Biochemist: An arginine stands out among the tyrosines at this site on the target, a lactococcin 972 family bacteriocin from Actinomycetes.

The target's sequence is: MKTWITRTGAALAAGALPAVSAATQAQALTKSGTHTCDAGGGHVGLRAEQQLLGHTMHFNVGGKTHMVSQRYSYGFNSGLRMTQNWTASSESLLLSGTYGYCYYPY

The starting minibinder, 92 residues long, is: MTKADAELIDEVVDEANRALDQFREPGSRERLGAVIRKFVPLEERFGGDDFTKIMSKLESARFTKNPKIKKRIVAKAKKLLAKIRKDARAAA

The two are predicted to dock like this:
Amino acid sequence: MKTWITRTGAALAAGALPAVSAATQAQALTKSGTHTCDAGGGHVGLRAEQQLLGHTMHFNVGGKTHMVSQRYSYGFNSGLRMTQNWTASSESLLLSGTYGYCYYPY
Amino acid sequence: MTKADAELIDEVVDEANRALDQFREPGSRERLGAVIRKFVPLEERFGGDDFTKIMSKLESARFTKNPKIKKRIVAKAKKLLAKIRKDARAAA
């Protein structure tokens, strides 16, 4: 099960318009974005989920990479601050529940 | 969006608000995590930036230890939840 042919944004939206970028990534092998945390100590994390166990997920936040196997959900706390580009991918399962977040470790 | 869809969203919003009200209590991380997972299928079905943003904000509340910052995140999450509820009701 490698590919879903149809993207529904927010399961229902389609197209490449900026306003629907999150919607076009609702079900994809790879999702990407940018996440901003304030200068006051916020660190960028990246949560990704795949629908079934058994495959490797890859995380990239600002060039820092991480991968996990045999997990359907994982939050990668990058330790990087401020604004970071991010990418998450599954080797063969569609991602869901994929988003950047800020965390304040102290 | 159907009335049933809006009722489902309303129910998840209520659960999220309850979890946020308990942000200082033991088990807060787990309760917030459970709510986030309920937003996942909503984000998949309906899309829109707000479902992604609320999952992100709830995750921030889960992992932020500083109580002053966590309180601010909780307040912002509640405002976004109110918008999500309003928009769902308007679209139904």

Structural biologist: That arginine is the target's R47, on a strand near its Y99 and Y101. The binder's third helix lies along the target's strand from Y99 to Y103, and the following loop and helix meet the target's Y104 and Y106. All the structures and shifts in binding here come from computation, not measurement.

Biochemist: The starting design is our baseline. Its M55, in the third helix, packs against the target's Y99. Would M55D hurt how this binder sticks to the target?

Structural biologist: Yes, it's predicted to hurt. The aspartate still meets Y99, but the binder shifts, bringing its T52 against that ring too. A short, charged side chain is probably a poorer partner for an aromatic face than methionine.

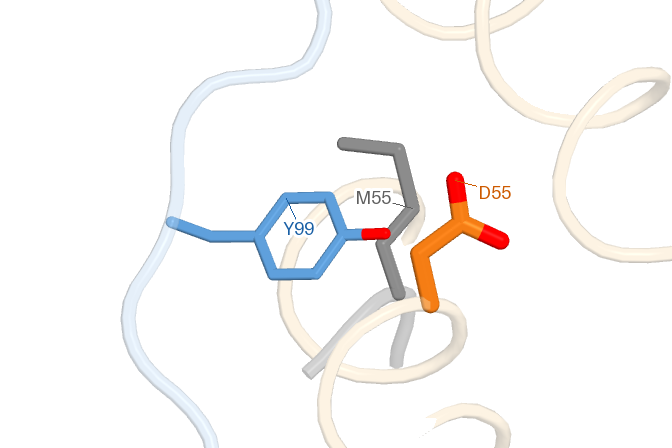
M55D beside the target's Y99, with the old side chain gray, the new one orange and target residues blue. Throughout, dashed lines are the polar contacts of just the one model drawn; the text goes by what most predictions agree on, which may be fewer bonds.

Biochemist: The binder's F46, in the second helix, has no consistent contact with the target. Is binding impaired by F46I?

Structural biologist: Yes, impaired, in the prediction. Isoleucine makes no steady contact either, yet the pose moves, and the binder's S56 trades its hydrogen bond to the target's G100 backbone for one to C102. Perhaps the phenylalanine helps position the binder's own helices.

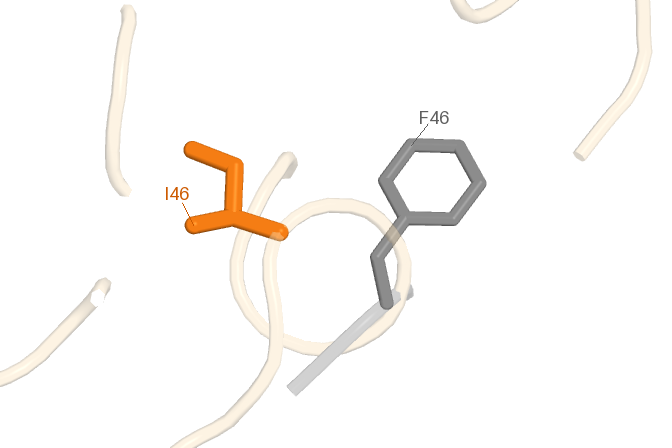
F46I, with the old binder overlaid on the new pose and no target residue close enough to draw.

Biochemist: T64, in the loop after the binder's third helix, rests on the target's Y104. Does T64S render the binder less effective at binding the target?

Structural biologist: No, it's predicted to be more effective, and this mutant becomes the baseline. Serine keeps the packing and adds a hydrogen bond to the Y104 backbone, while the binder's F63 moves from the target's Y101 to Y103. Losing the methyl group may let the hydroxyl reach that backbone.

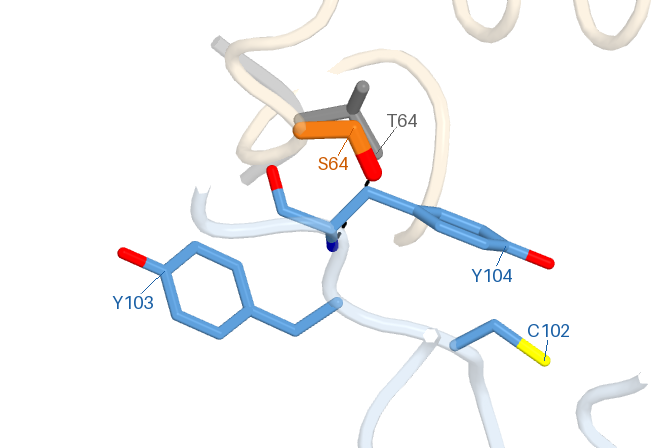
T64S with the target's C102, Y103 and Y104.

Biochemist: The binder's E59, in the third helix, forms a salt bridge with the target's R47, hydrogen-bonds to Y99 and packs on Y99 and Y101. Its I69, in the fourth helix, touches the target's Y104. Would E59K+I69V hurt binding?

Structural biologist: Yes, it's predicted to hurt badly, and no reliable pose emerges. Lysine would put a positive charge by R47, and valine offers Y104 less surface. Either could contribute.

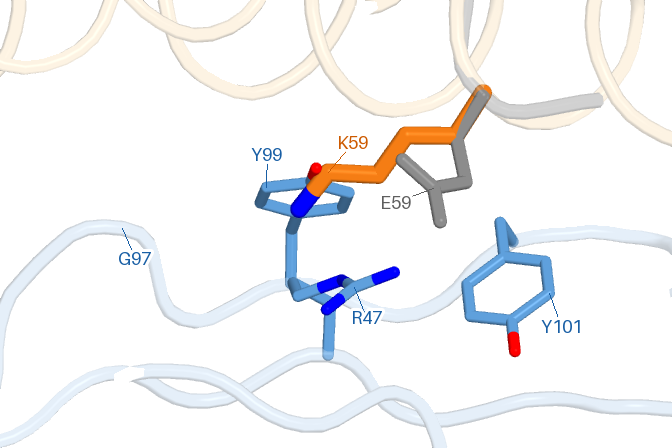
E59K overlaid on the earlier pose, with the target's R47, Y99 and Y101.

Biochemist: Is binding impaired by M55Y+I69V, where the old residues pack on the target's Y99 and Y104?

Structural biologist: Yes, severely, by the prediction, and the binder has no clear placement. Tyrosine may be too bulky beside Y99. But I69V appears in both this mutant and the previous one, so it could be a shared cause.

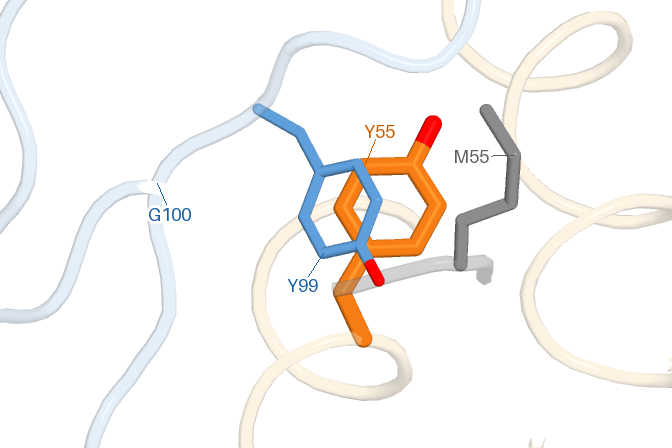
M55Y near the target's Y99 and G100.

Biochemist: The binder's S60, in the third helix, packs on the target's C102 and hydrogen-bonds to its backbone. Its I73, in the fourth, touches the target's Y104. Does S60D+I73Y make the binder less effective?

Structural biologist: Yes, less effective, as modelled. Both old contacts survive, and D60 and Y73 add hydrogen bonds to the target's H35 and Y104, respectively. But the pose shifts, and the binder's S64 and K65 lose their bonds to the Y104 backbone. The new bonds apparently don't repay that loss.

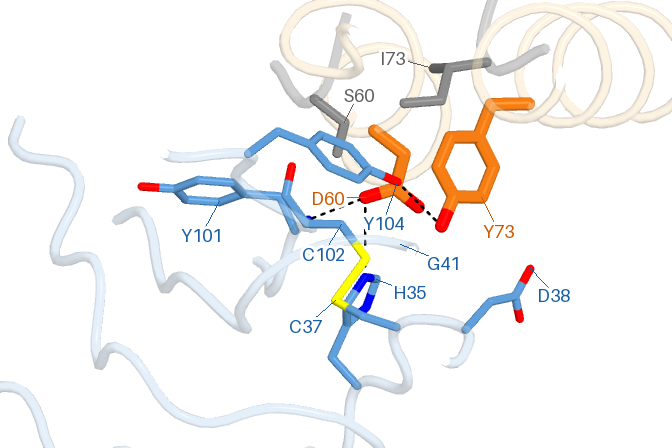
S60D+I73Y with the target's H35, C102 and Y104.

Biochemist: T52, in the binder's third helix, only grazes the target's T98 and Y99. Would T52V hurt binding?

Structural biologist: No, likely no real effect, and the baseline stays. Valine just brushes Y99. It has much the same shape as threonine, and the hydroxyl seems to matter little here.

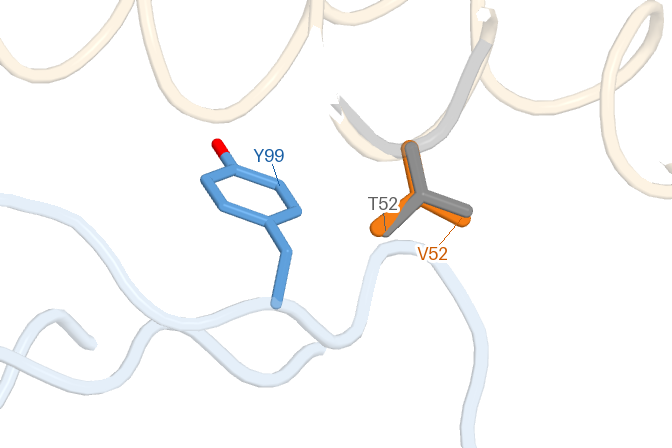
T52V by the target's Y99, with the old binder overlaid on the new pose.

Biochemist: The binder's S56, in the third helix, hydrogen-bonds to the target's G100 backbone, and its I69 leans on Y104. Is binding impaired by S56M+I69L?

Structural biologist: Yes, it's predicted to be greatly impaired, with no trustworthy pose. Methionine has no hydroxyl and may crowd the strand, though leucine's different branching could also matter.

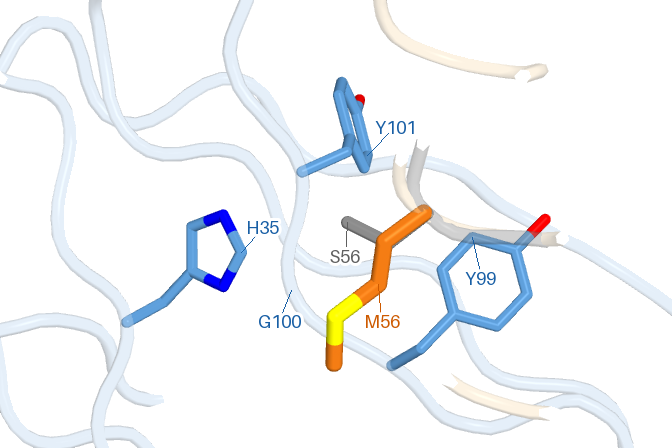
S56M overlaid on the earlier pose, with the target's H35, Y99, G100 and Y101.

Biochemist: S56M+E59W replaces the binder's partners for the target's G100 backbone and R47. Does it leave the binder less effective?

Structural biologist: Yes, far less, in the prediction, and again the placement is uncertain. Tryptophan can't make the salt bridge, and two larger side chains may hold the helix off the strand. Their effects can't be separated.

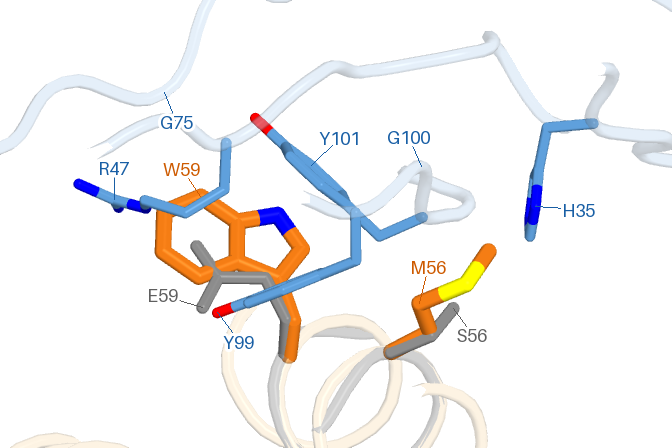
S56M+E59W overlaid on the earlier pose, with the target's R47, Y99, G100 and Y101.

Biochemist: In the binder's second helix, E43 skims the target's G97, while E44 packs on S96 and hydrogen-bonds to it. Would E43D+E44K hurt binding?

Structural biologist: Yes, it's expected to hurt. The pose moves so that D43 lies against the target's S96, which K44 hardly reaches. The charge reversal or the shorter acid may unsettle this edge, but the contacts don't say which.

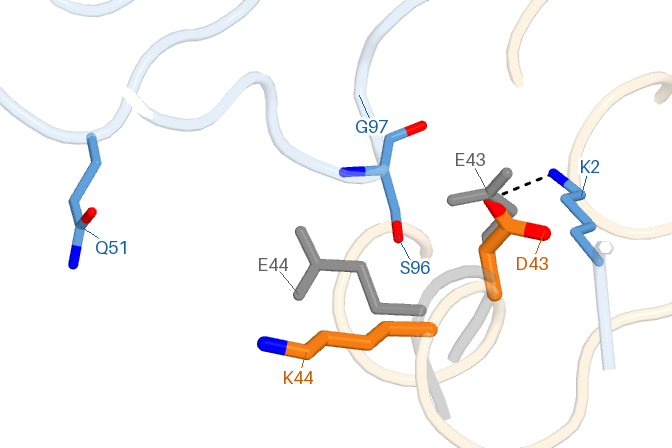
E43D+E44K near the target's S96 and G97.

Biochemist: Is binding impaired by S56N+E59D, at those same partners of the target's G100 and R47?

Structural biologist: Yes, heavily, according to the prediction, which settles on no firm pose. Both replacements are polar, and aspartate keeps the charge, so geometry may be the issue. Aspartate could fall short of R47, or asparagine could be too large against the strand.

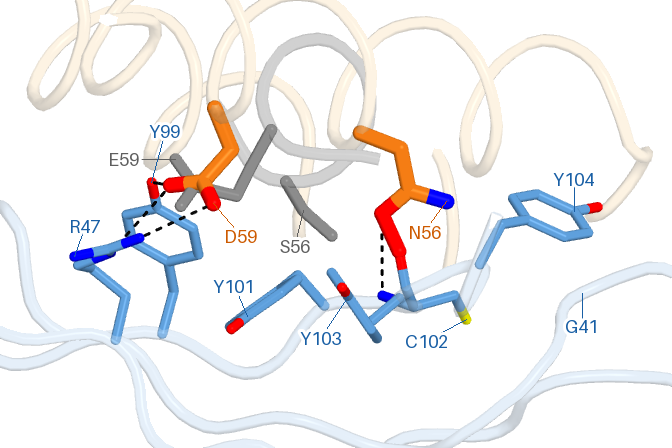
S56N+E59D with the target's R47, Y99 and Y101.

Biochemist: The binder's I36, in the second helix, has only a glancing contact with the target's Y99, and its E59 pairs with R47. Does I36P+E59K render it less effective?

Structural biologist: Yes, much less effective, as computed. In a shifted pose, P36 still grazes Y99, and K59 sits against R47, positive beside positive. The binder's R72 gains a salt bridge to the target's D38, but its S64 loses the bond to Y104. Repulsion is a plausible cause, as is proline distorting the helix.

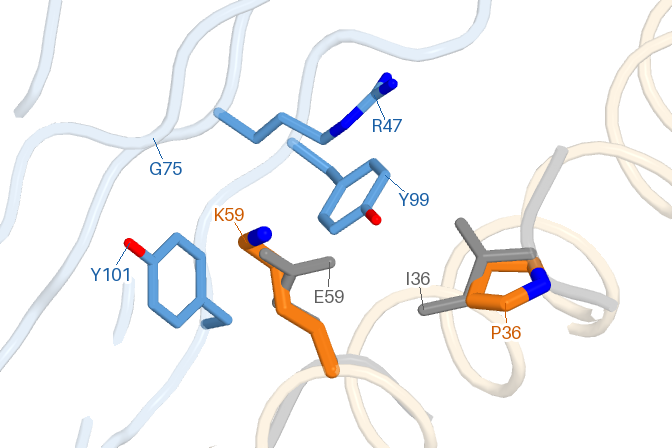
I36P+E59K with the target's R47, Y99 and Y101.

Biochemist: V40, in the binder's second helix, packs on the target's G97, and M55 on Y99. Would V40T+M55Y hurt binding?

Structural biologist: Yes, it's predicted to hurt a great deal, leaving no dependable pose. Threonine makes a nonpolar contact more polar. Both mutants containing M55Y fare this way, which casts suspicion on the tyrosine without isolating it.

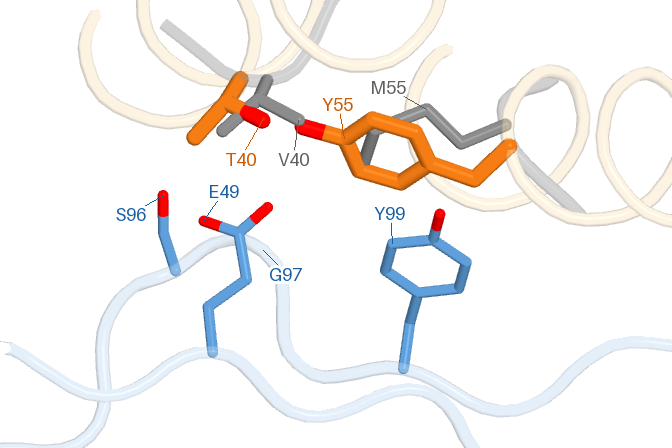
V40T+M55Y with the target's S96, G97 and Y99.

Biochemist: The binder's K57, in the third helix, makes no lasting target contact, while its S60 bonds to the target's C102 backbone. Is binding impaired by K57Y+S60T?

Structural biologist: Yes, the predicted loss is large. Both new residues pack on the target's Y104, and the binder's S56 switches from G100 to C102. The helix seems to slide along the strand, perhaps pushed by threonine's methyl group or drawn by the new ring.

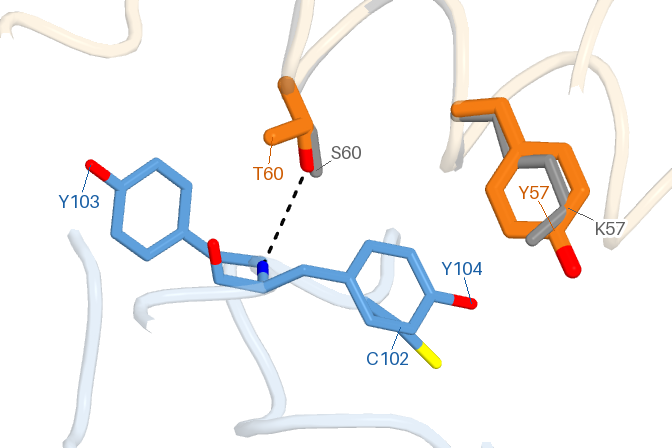
K57Y+S60T with the target's C102, Y103 and Y104, the old binder overlaid on the new pose.

Biochemist: Does S60K alone, at that contact with the target's C102, make the binder less effective?

Structural biologist: Yes, far less effective in the model, with no convincing pose. This time the change is isolated. A long, charged side chain probably can't fit where serine tucks against the backbone, which agrees with the setbacks that accompany aspartate and threonine there.

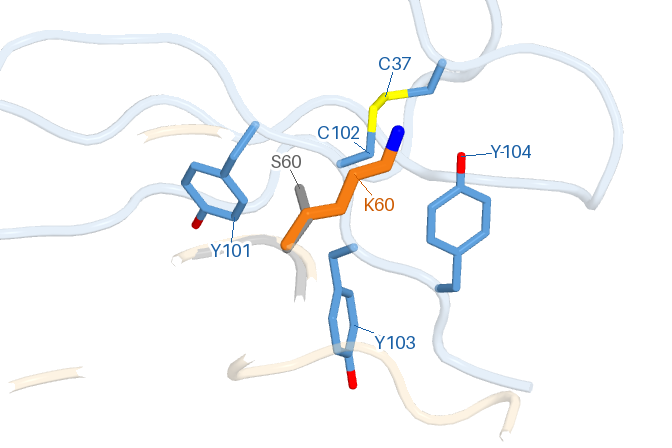
S60K overlaid on the earlier pose, with the target's Y101, C102, Y103 and Y104.

Biochemist: The binder's S56 and S64 hydrogen-bond to the target's backbone at G100 and Y104. Would S56V+S64Y hurt binding?

Structural biologist: Yes, it's expected to hurt severely, and the pose is unresolved. Valine has no hydroxyl, and tyrosine holds its own much farther out, so both bonds are probably lost.

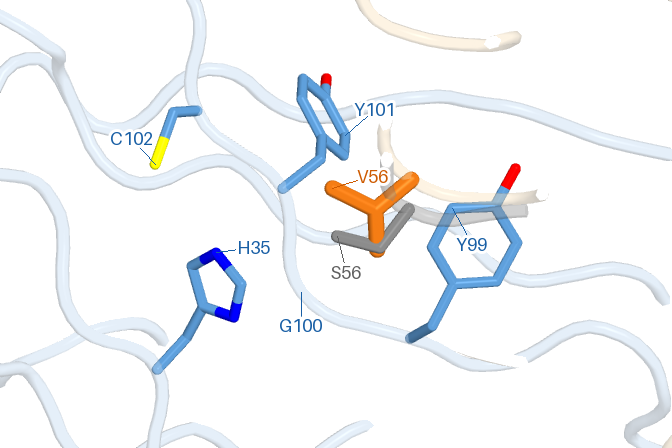
S56V with the target's Y99, G100 and Y101.

Biochemist: Is binding impaired by T52S+E59R, at the light contact with the target's T98 and Y99 and the salt bridge to R47?

Structural biologist: Yes, sharply, by the prediction, with no credible placement. Since the binder's position 52 tolerates valine, I suspect the arginine facing R47 more, though serine isn't tested alone.

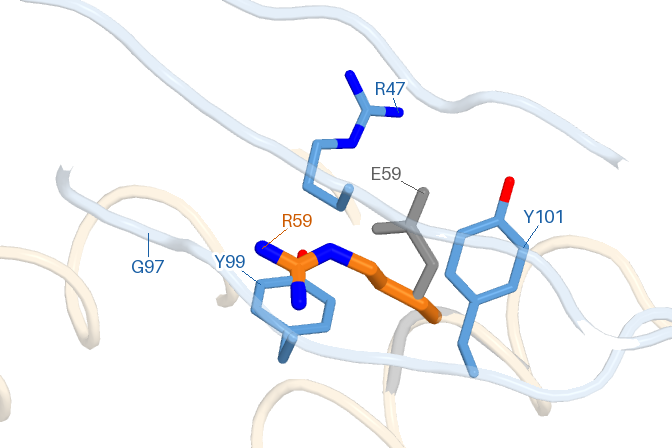
E59R overlaid on the earlier pose, with the target's R47, Y99 and Y101.

Biochemist: The binder's E44 hydrogen-bonds to the target's S96, and its F63, ending the third helix, packs on Y103. Does E44D+F63V render it less effective?

Structural biologist: No, it's predicted to be far more effective, and this becomes the baseline. V63 packs on both Y101 and Y103 of the target, and the binder's S64 gains a bond to the C102 backbone. D44 scarcely touches S96, and the binder's E59 loses its hydrogen bond to Y99, so neither bond looks essential. The smaller valine may let the helix settle closer, but the credit belongs to the pair.

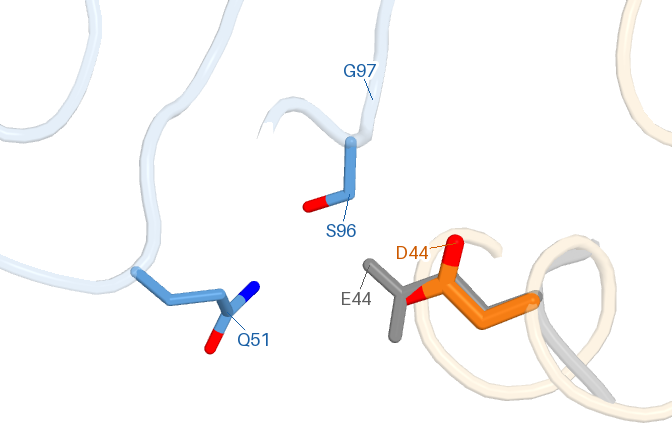
E44D near the target's Q51, S96 and G97.

Biochemist: The binder's S64 now bonds to the target's backbone at C102 and Y104, and both it and I69 pack on Y104. Would S64W+I69F hurt binding?

Structural biologist: Yes, it's predicted to hurt greatly. W64 lies across the target's C102, Y103 and Y104 without serine's hydrogen bonds, and F69 leaves Y104, barely reaching the target's G40. The binder's K65 and N66 lose their backbone bonds to Y104 and Y106, respectively. The added bulk probably pries the loop away.

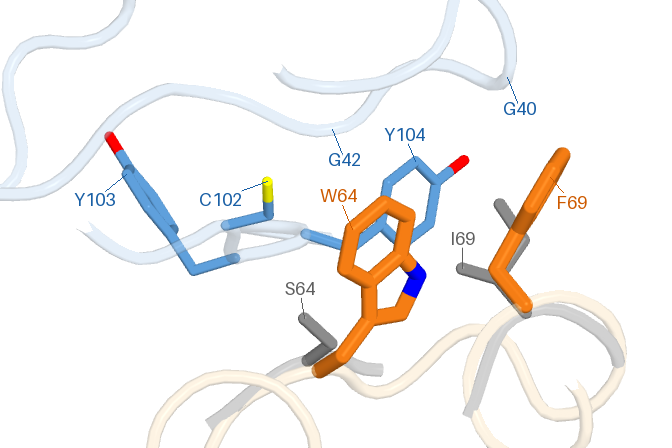
S64W+I69F with the target's G40, C102, Y103 and Y104, the old binder overlaid on the new pose.

Biochemist: Which design comes out best overall?

Structural biologist: The one carrying E44D+F63V+T64S. It's predicted to bind far better than the starting design, with a confidently modelled interface.

Its sequence is: MTKADAELIDEVVDEANRALDQFREPGSRERLGAVIRKFVPLEDRFGGDDFTKIMSKLESARVSKNPKIKKRIVAKAKKLLAKIRKDARAAA

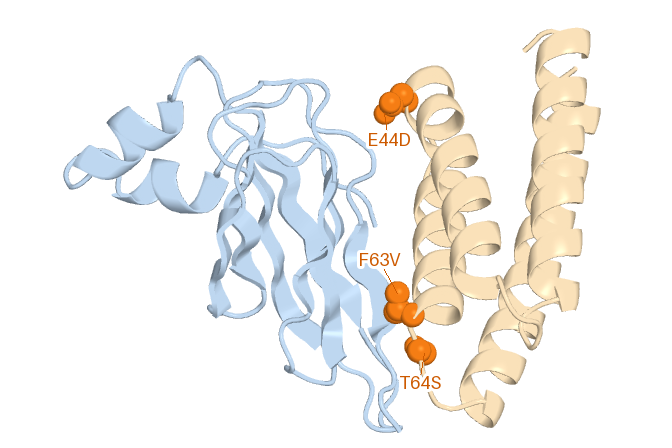
The whole final complex, with the target pale blue, the binder pale orange and side chains that differ from the start as orange spheres.

Biochemist: So what does this target want from a binder?

Structural biologist: The predictions favor small hydroxyl side chains along its exposed backbone: serines at binder positions 56, 60 and 64, bonding to the target's G100, C102 and Y104. The binder's K65 and N66 continue that backbone bonding out to Y106. They also favor glutamate at binder position 59, opposite the target's R47, although that residue is only ever changed alongside another.

Around those bonds, they favor moderate-sized nonpolar side chains: the binder's M55 on the target's Y99, V63 on Y101 and Y103, I69 and I73 on Y104, and V40 on G97. The binder's F46 is worth keeping despite lacking steady target contact, while position 52 accepts valine and the best design has aspartate at 44.

They argue against larger residues at the serine positions, aspartate at 55, positive charge at 59 and proline in the second helix. The evidence is firmest for the single changes, at 46, 55, 60 and 64. Throughout, a close fit to the target's backbone appears to count for more than added aromatic bulk.